User: Which surface does this nanobody cover on its target, the translation elongation factor-like protein from Anarolineaceae's bacterial family, Anaerolineaceae?

Target: MEGKKVGEVVHYYDRISVAVIDVRGALKIGDTVHFLGHGSDFQQSISSMQIENEPILQANLGDMIALKTIKPVKRGTTLYVITD

Starting nanobody: QVQLVESGGGLVQAGGSLRLSCAASGFTSSKAIFHWYRQAPGKEREWVAAINGRGGSTHYADSVKGRFTISRDNAKNTVYLQMNSLKPEDTAVYYCNVEPAGGRPPFDNYWGQGTQVTVSS

Advisor: It covers a patch of strands and loops, mainly target residues S47 to Q58, with I16, V18, K28 to G30 and A66 to K68 alongside. All structures and binding effects here are computed rather than measured. Numbering runs sequentially along each chain, not by an antibody scheme. Each round makes a replacement in the parent, the best binder so far.

User: What does S57->V do in CDR2?

Advisor: The starting design has no reliable pose, so the serine's contacts are unknown. Predicted affinity increases, and this variant becomes the parent. Valine rests against target L57, probably giving that leucine a nonpolar partner that serine cannot supply.

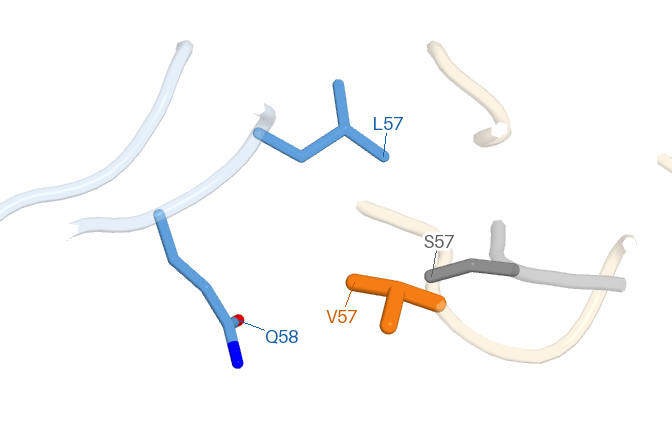
S57->V near target L57 and Q58, with the old side chain gray, the new one orange and target residues blue. Each close-up shows one of several predicted models, with close polar atoms joined by dashes; the text goes by what most predictions agree on, which may be fewer bonds.

User: And A50->S, where the CDR2 alanine grazes target I29 and L57?

Advisor: Computed binding goes up, so S50 joins V57 in the parent. Serine sits more fully against target L57, although binder E99 loses a hydrogen bond to target Q50 and binder A101 leaves target E54. The small added bulk may improve the fit beside the leucine.

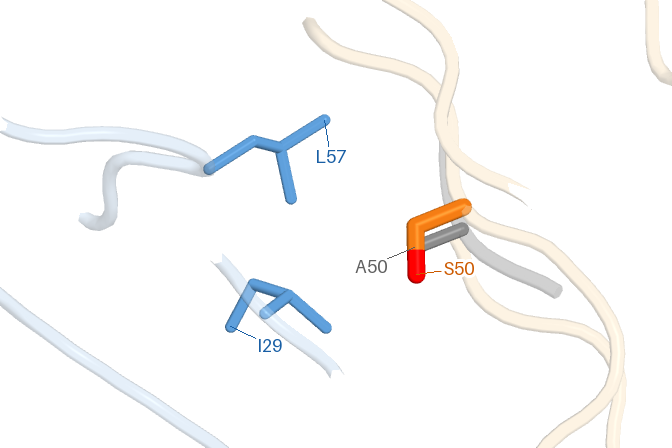
A50->S beside target I29 and L57.

User: Binder V57 rests on target L57. What happens with V57->S?

Advisor: The variant is a poorer predicted binder, and valine stays. Serine only skims the leucine, and binder H59 loses its hydrogen bond to target Q58. This suggests that nonpolar contact here also steadies the neighboring interaction.

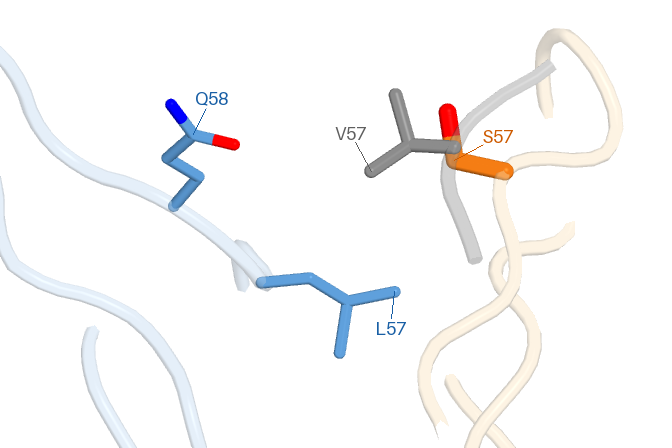
V57->S with target L57 and Q58.

User: What about F107->P in CDR3?

Advisor: The phenylalanine lies against target V18, S48, M49, Q50, A66, L67 and K68. Predicted affinity decreases sharply, so the parent stands. No dependable pose emerges, plausibly because proline cannot span this strand surface and also constrains the loop's backbone.

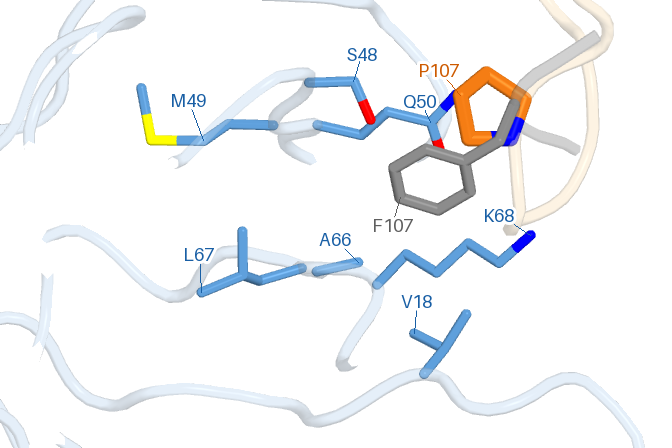
F107->P at the target patch around V18, M49 and L67.

User: How does F107->Q fare on that same patch?

Advisor: Computed binding goes down steeply, and F107 is retained. The binder has no convincing placement. Glutamine has length, but its flexible, polar side chain is probably a poor substitute for a flat nonpolar ring.

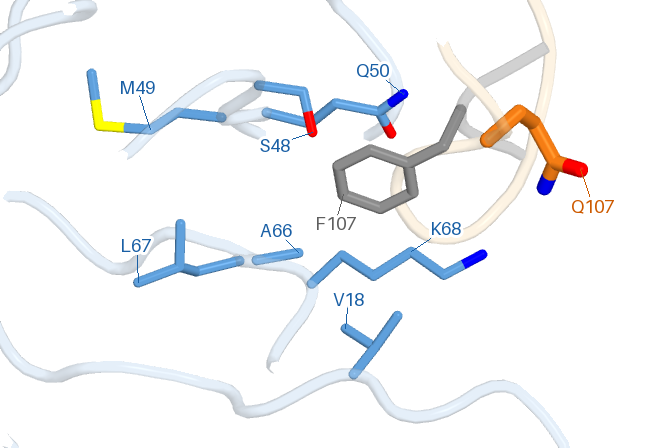
F107->Q among target residues including S48, Q50 and A66.

User: And F107->L, in place of the ring covering those strands?

Advisor: It is a much poorer predicted binder and is dropped. Its pose is also uncertain. Leucine is hydrophobic, so the result suggests that the ring's size or shape matters too.

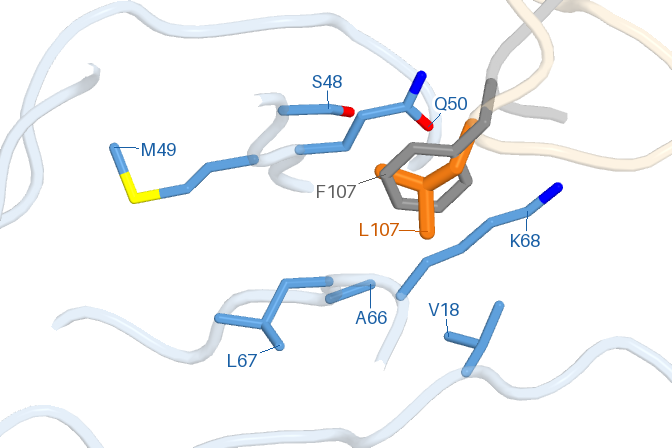
F107->L facing the target patch that includes V18, M49 and K68.

User: Binder N52 in CDR2 contacts target L57. What follows from N52->L?

Advisor: Predicted affinity decreases, leaving the parent as it is. The new leucine still meets target L57, binder E99 regains its hydrogen bond to target Q50, and binder A101 returns to target E54. However, binder I33 loses target I56. The replacement may shift the loops unfavorably despite the added contacts.

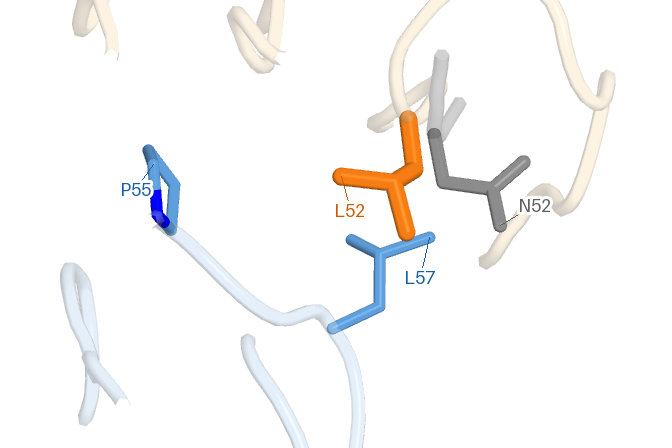
N52->L beside target P55 and L57.

User: What does E99->K do in CDR3?

Advisor: The glutamate hydrogen-bonds to target S48 and leans on target P55. With lysine, computed binding goes down a long way, so E99 stays. No trustworthy pose remains. Lysine is longer, reverses the charge and cannot accept a hydrogen bond through its side chain, any of which could be responsible.

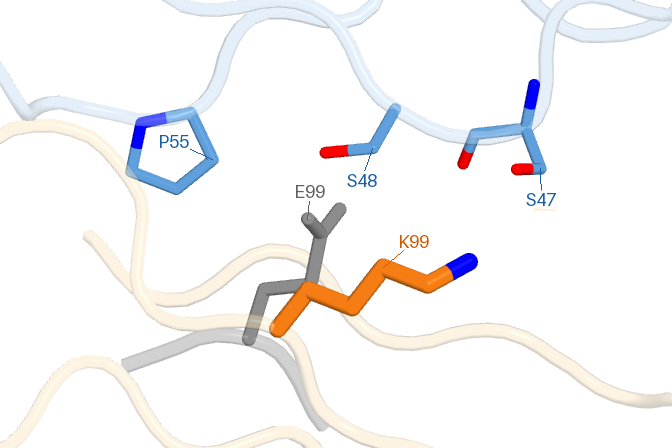
E99->K laid onto the parent's pose, with target S47, S48 and P55.

User: Back at the ring lying across target V18, M49 and their neighbors, what about F107->V?

Advisor: Predicted affinity decreases greatly, and the parent keeps phenylalanine. The variant cannot be placed reliably. Short, branched valine probably reaches too little of the patch.

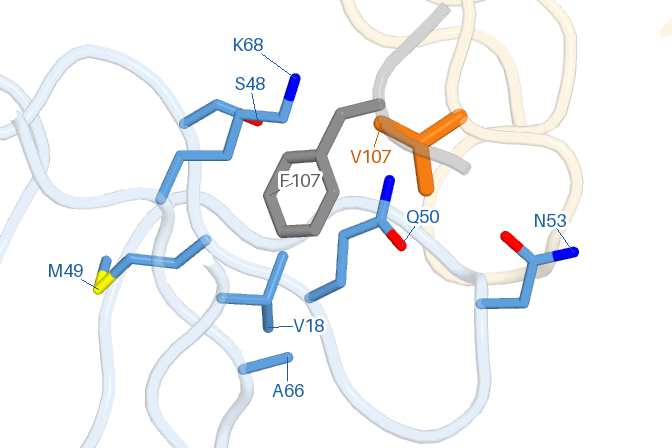
F107->V laid onto the parent's pose, near target residues including V18, Q50 and N53.

User: Binder I51 in CDR2 just brushes target L57. How does I51->V compare?

Advisor: Computed binding is about level, and I51 stays. Valine makes the same marginal contact, so the missing carbon seems to matter little to the interface.

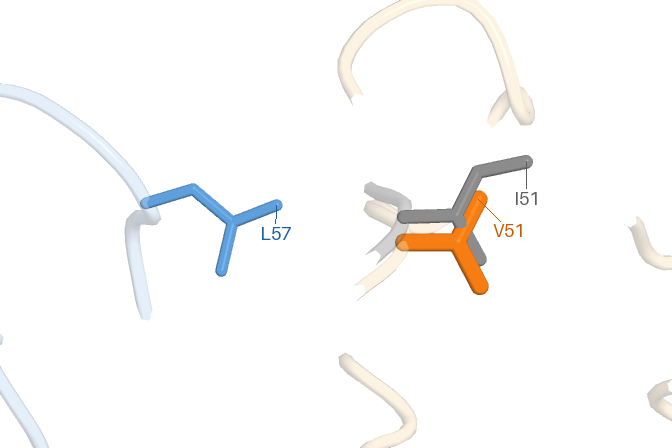
I51->V near target L57.

User: And S50->D, where the serine sits against target L57?

Advisor: This is a far poorer predicted binder, so S50 remains. No clear pose results. A likely cause is the cost of burying a negative charge against a nonpolar side chain.

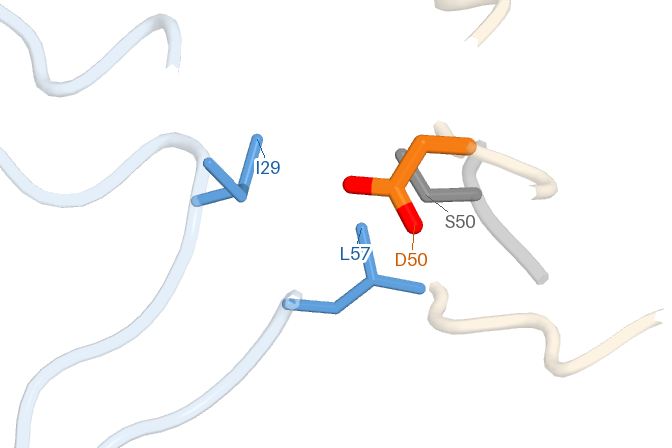
S50->D with target I29 and L57.

User: Binder I33 in CDR1 lies along target P55, I56 and L57. What comes of I33->V?

Advisor: Predicted affinity increases greatly, and V33 enters the parent. Valine touches the same residues, while binder A101 gains contact with target E54 and binder K31 loses its salt bridge to that glutamate. The smaller side chain may let the loops settle better, though the contacts alone do not explain so large a gain.

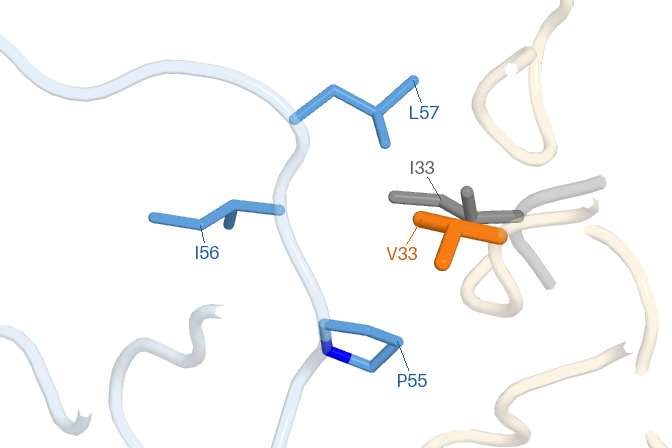
I33->V against target P55, I56 and L57.

User: Next door, binder A32 has only a glancing contact with target P55. What about A32->S?

Advisor: Predicted affinity hardly moves, and alanine is kept. Serine also just grazes the proline, and its hydroxyl apparently finds no partner on the target.

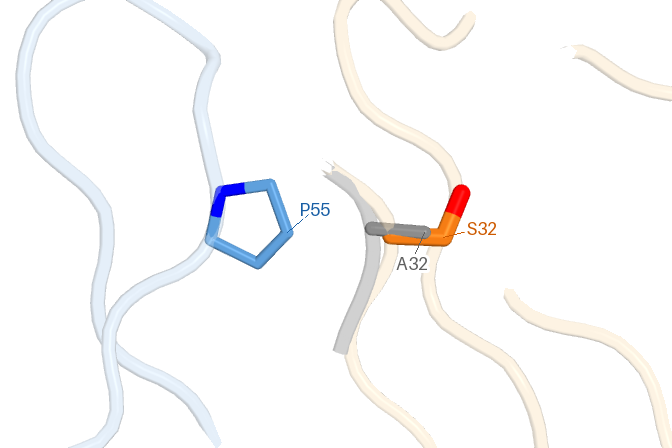
A32->S near target P55.

User: What happens with R54->G in CDR2, where the arginine skims target E54?

Advisor: Computed binding stays much the same, so the parent is unchanged. Glycine has no lasting target contact, while binder K31 recovers its salt bridge with target E54. That bridge does not appear decisive.

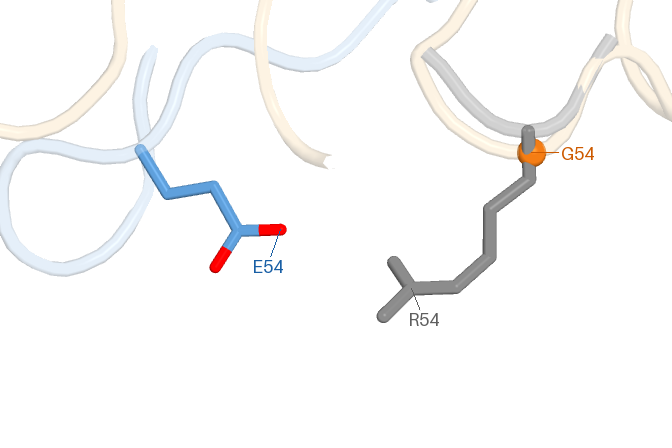
Binder R54->G beside target E54.

User: Binder P105 in CDR3 makes no consistent contact with the target. What does P105->Y do?

Advisor: It gives a comparable predicted binder and is not carried forward. Tyrosine does not engage the target either, and binder A101 loses target E54. An aromatic ring presumably adds little without a surface to lie on.

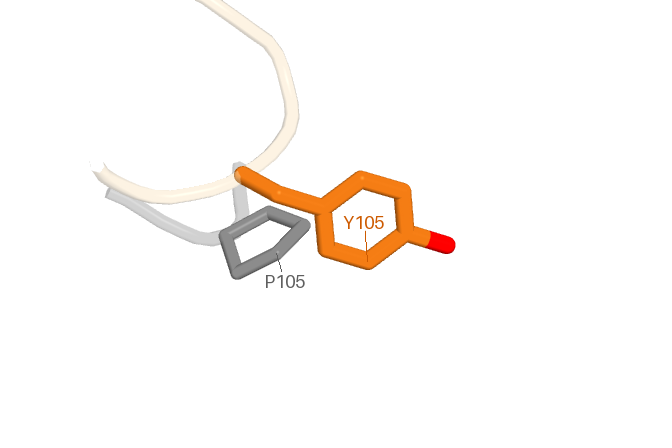
P105->Y, with no target residue close enough to be drawn.

User: And G102->R? This CDR3 glycine forms a backbone-to-backbone hydrogen bond with target N53.

Advisor: Predicted affinity is essentially unchanged, and glycine stays. Arginine keeps the bond, although binder A101 again loses target E54. Because the bond uses main-chain atoms, it can probably tolerate very different side chains.

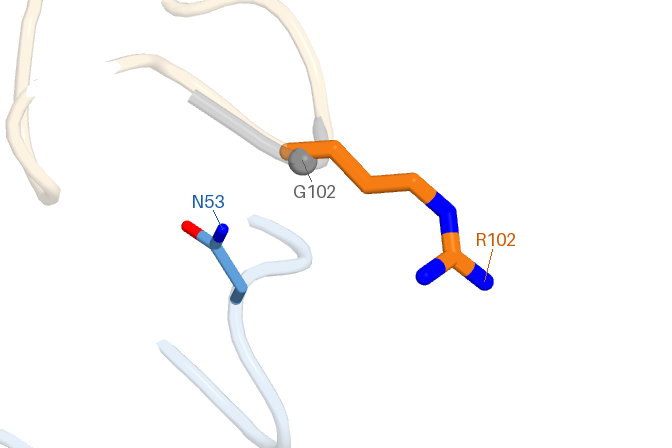
G102->R next to target N53.

User: How about S50->R, at the serine that meets target L57?

Advisor: Computed binding goes down heavily, and the parent retains serine. The variant has no reliable pose. Since aspartate also fares badly, the position seems to need a small, uncharged residue.

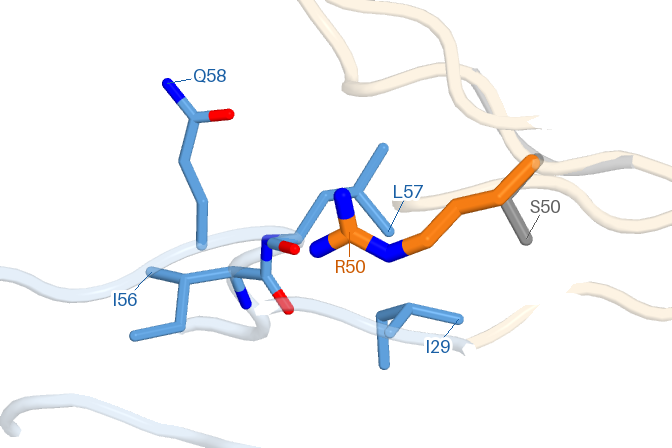
S50->R laid onto the parent's pose, with target I29, I56, L57 and Q58.

User: What does F107->L do in the parent carrying V33?

Advisor: The phenylalanine still covers target V18, S48 to Q50 and A66 to K68. Predicted affinity decreases, so F107 stays, but the drop is smaller than with leucine earlier. This time a pose holds: leucine reaches the same patch except target A66, and binder V57 loses contact with target Q58. V33 may help the interface tolerate a smaller side chain here.

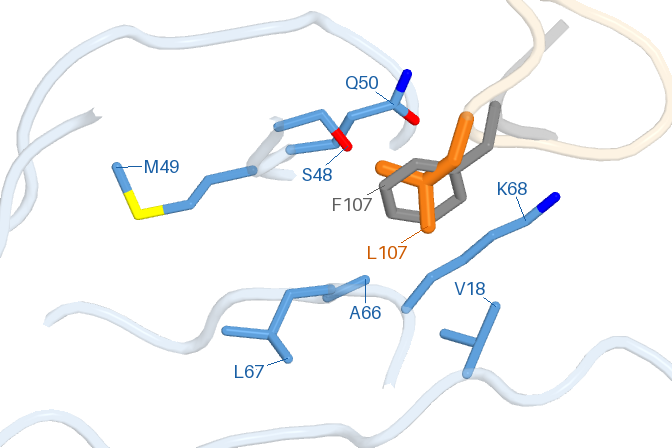
F107->L at the target patch including M49, A66 and L67.

User: Which design comes out best overall?

Advisor: The one carrying I33->V + A50->S + S57->V. It is a far better predicted binder than the start, and its modelled interface is moderately confident.

Its sequence: QVQLVESGGGLVQAGGSLRLSCAASGFTSSKAVFHWYRQAPGKEREWVASINGRGGVTHYADSVKGRFTISRDNAKNTVYLQMNSLKPEDTAVYYCNVEPAGGRPPFDNYWGQGTQVTVSS

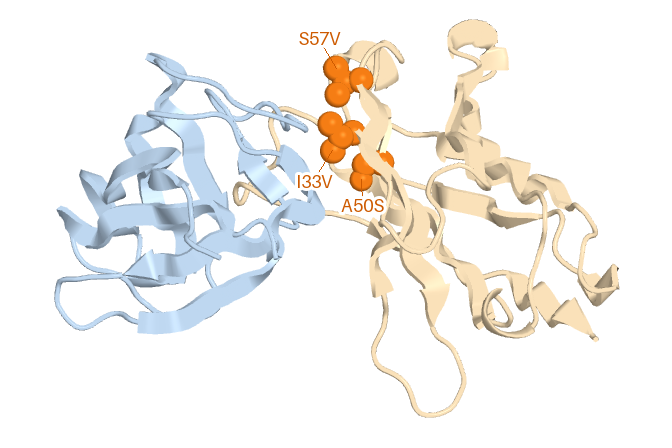
The whole final complex, with the target pale blue, the binder pale orange and the side chains that differ from the start as orange spheres.

User: What does this target want from a binder?

Advisor: The predictions favor a close fit around target L57, with valine at binder positions 33 and 57, small, neutral serine at 50, and asparagine over leucine at 52. In CDR3, they favor aromatic F107 across the target's strands and acidic E99 hydrogen-bonded to target S48.

The binder's backbone at 102 bonds to target N53 with either side chain tried. Binder H59 bonds to target Q58, and the binder's framework W47 rests on target I29 and G30, though no round tests those two positions. The replacements at binder positions 32, 51, 54 and 105 make little predicted difference.

The predictions argue against either charge at binder position 50, lysine at 99, serine at 57, the bulkier isoleucine at 33, and trading the ring at 107 for a smaller or polar side chain.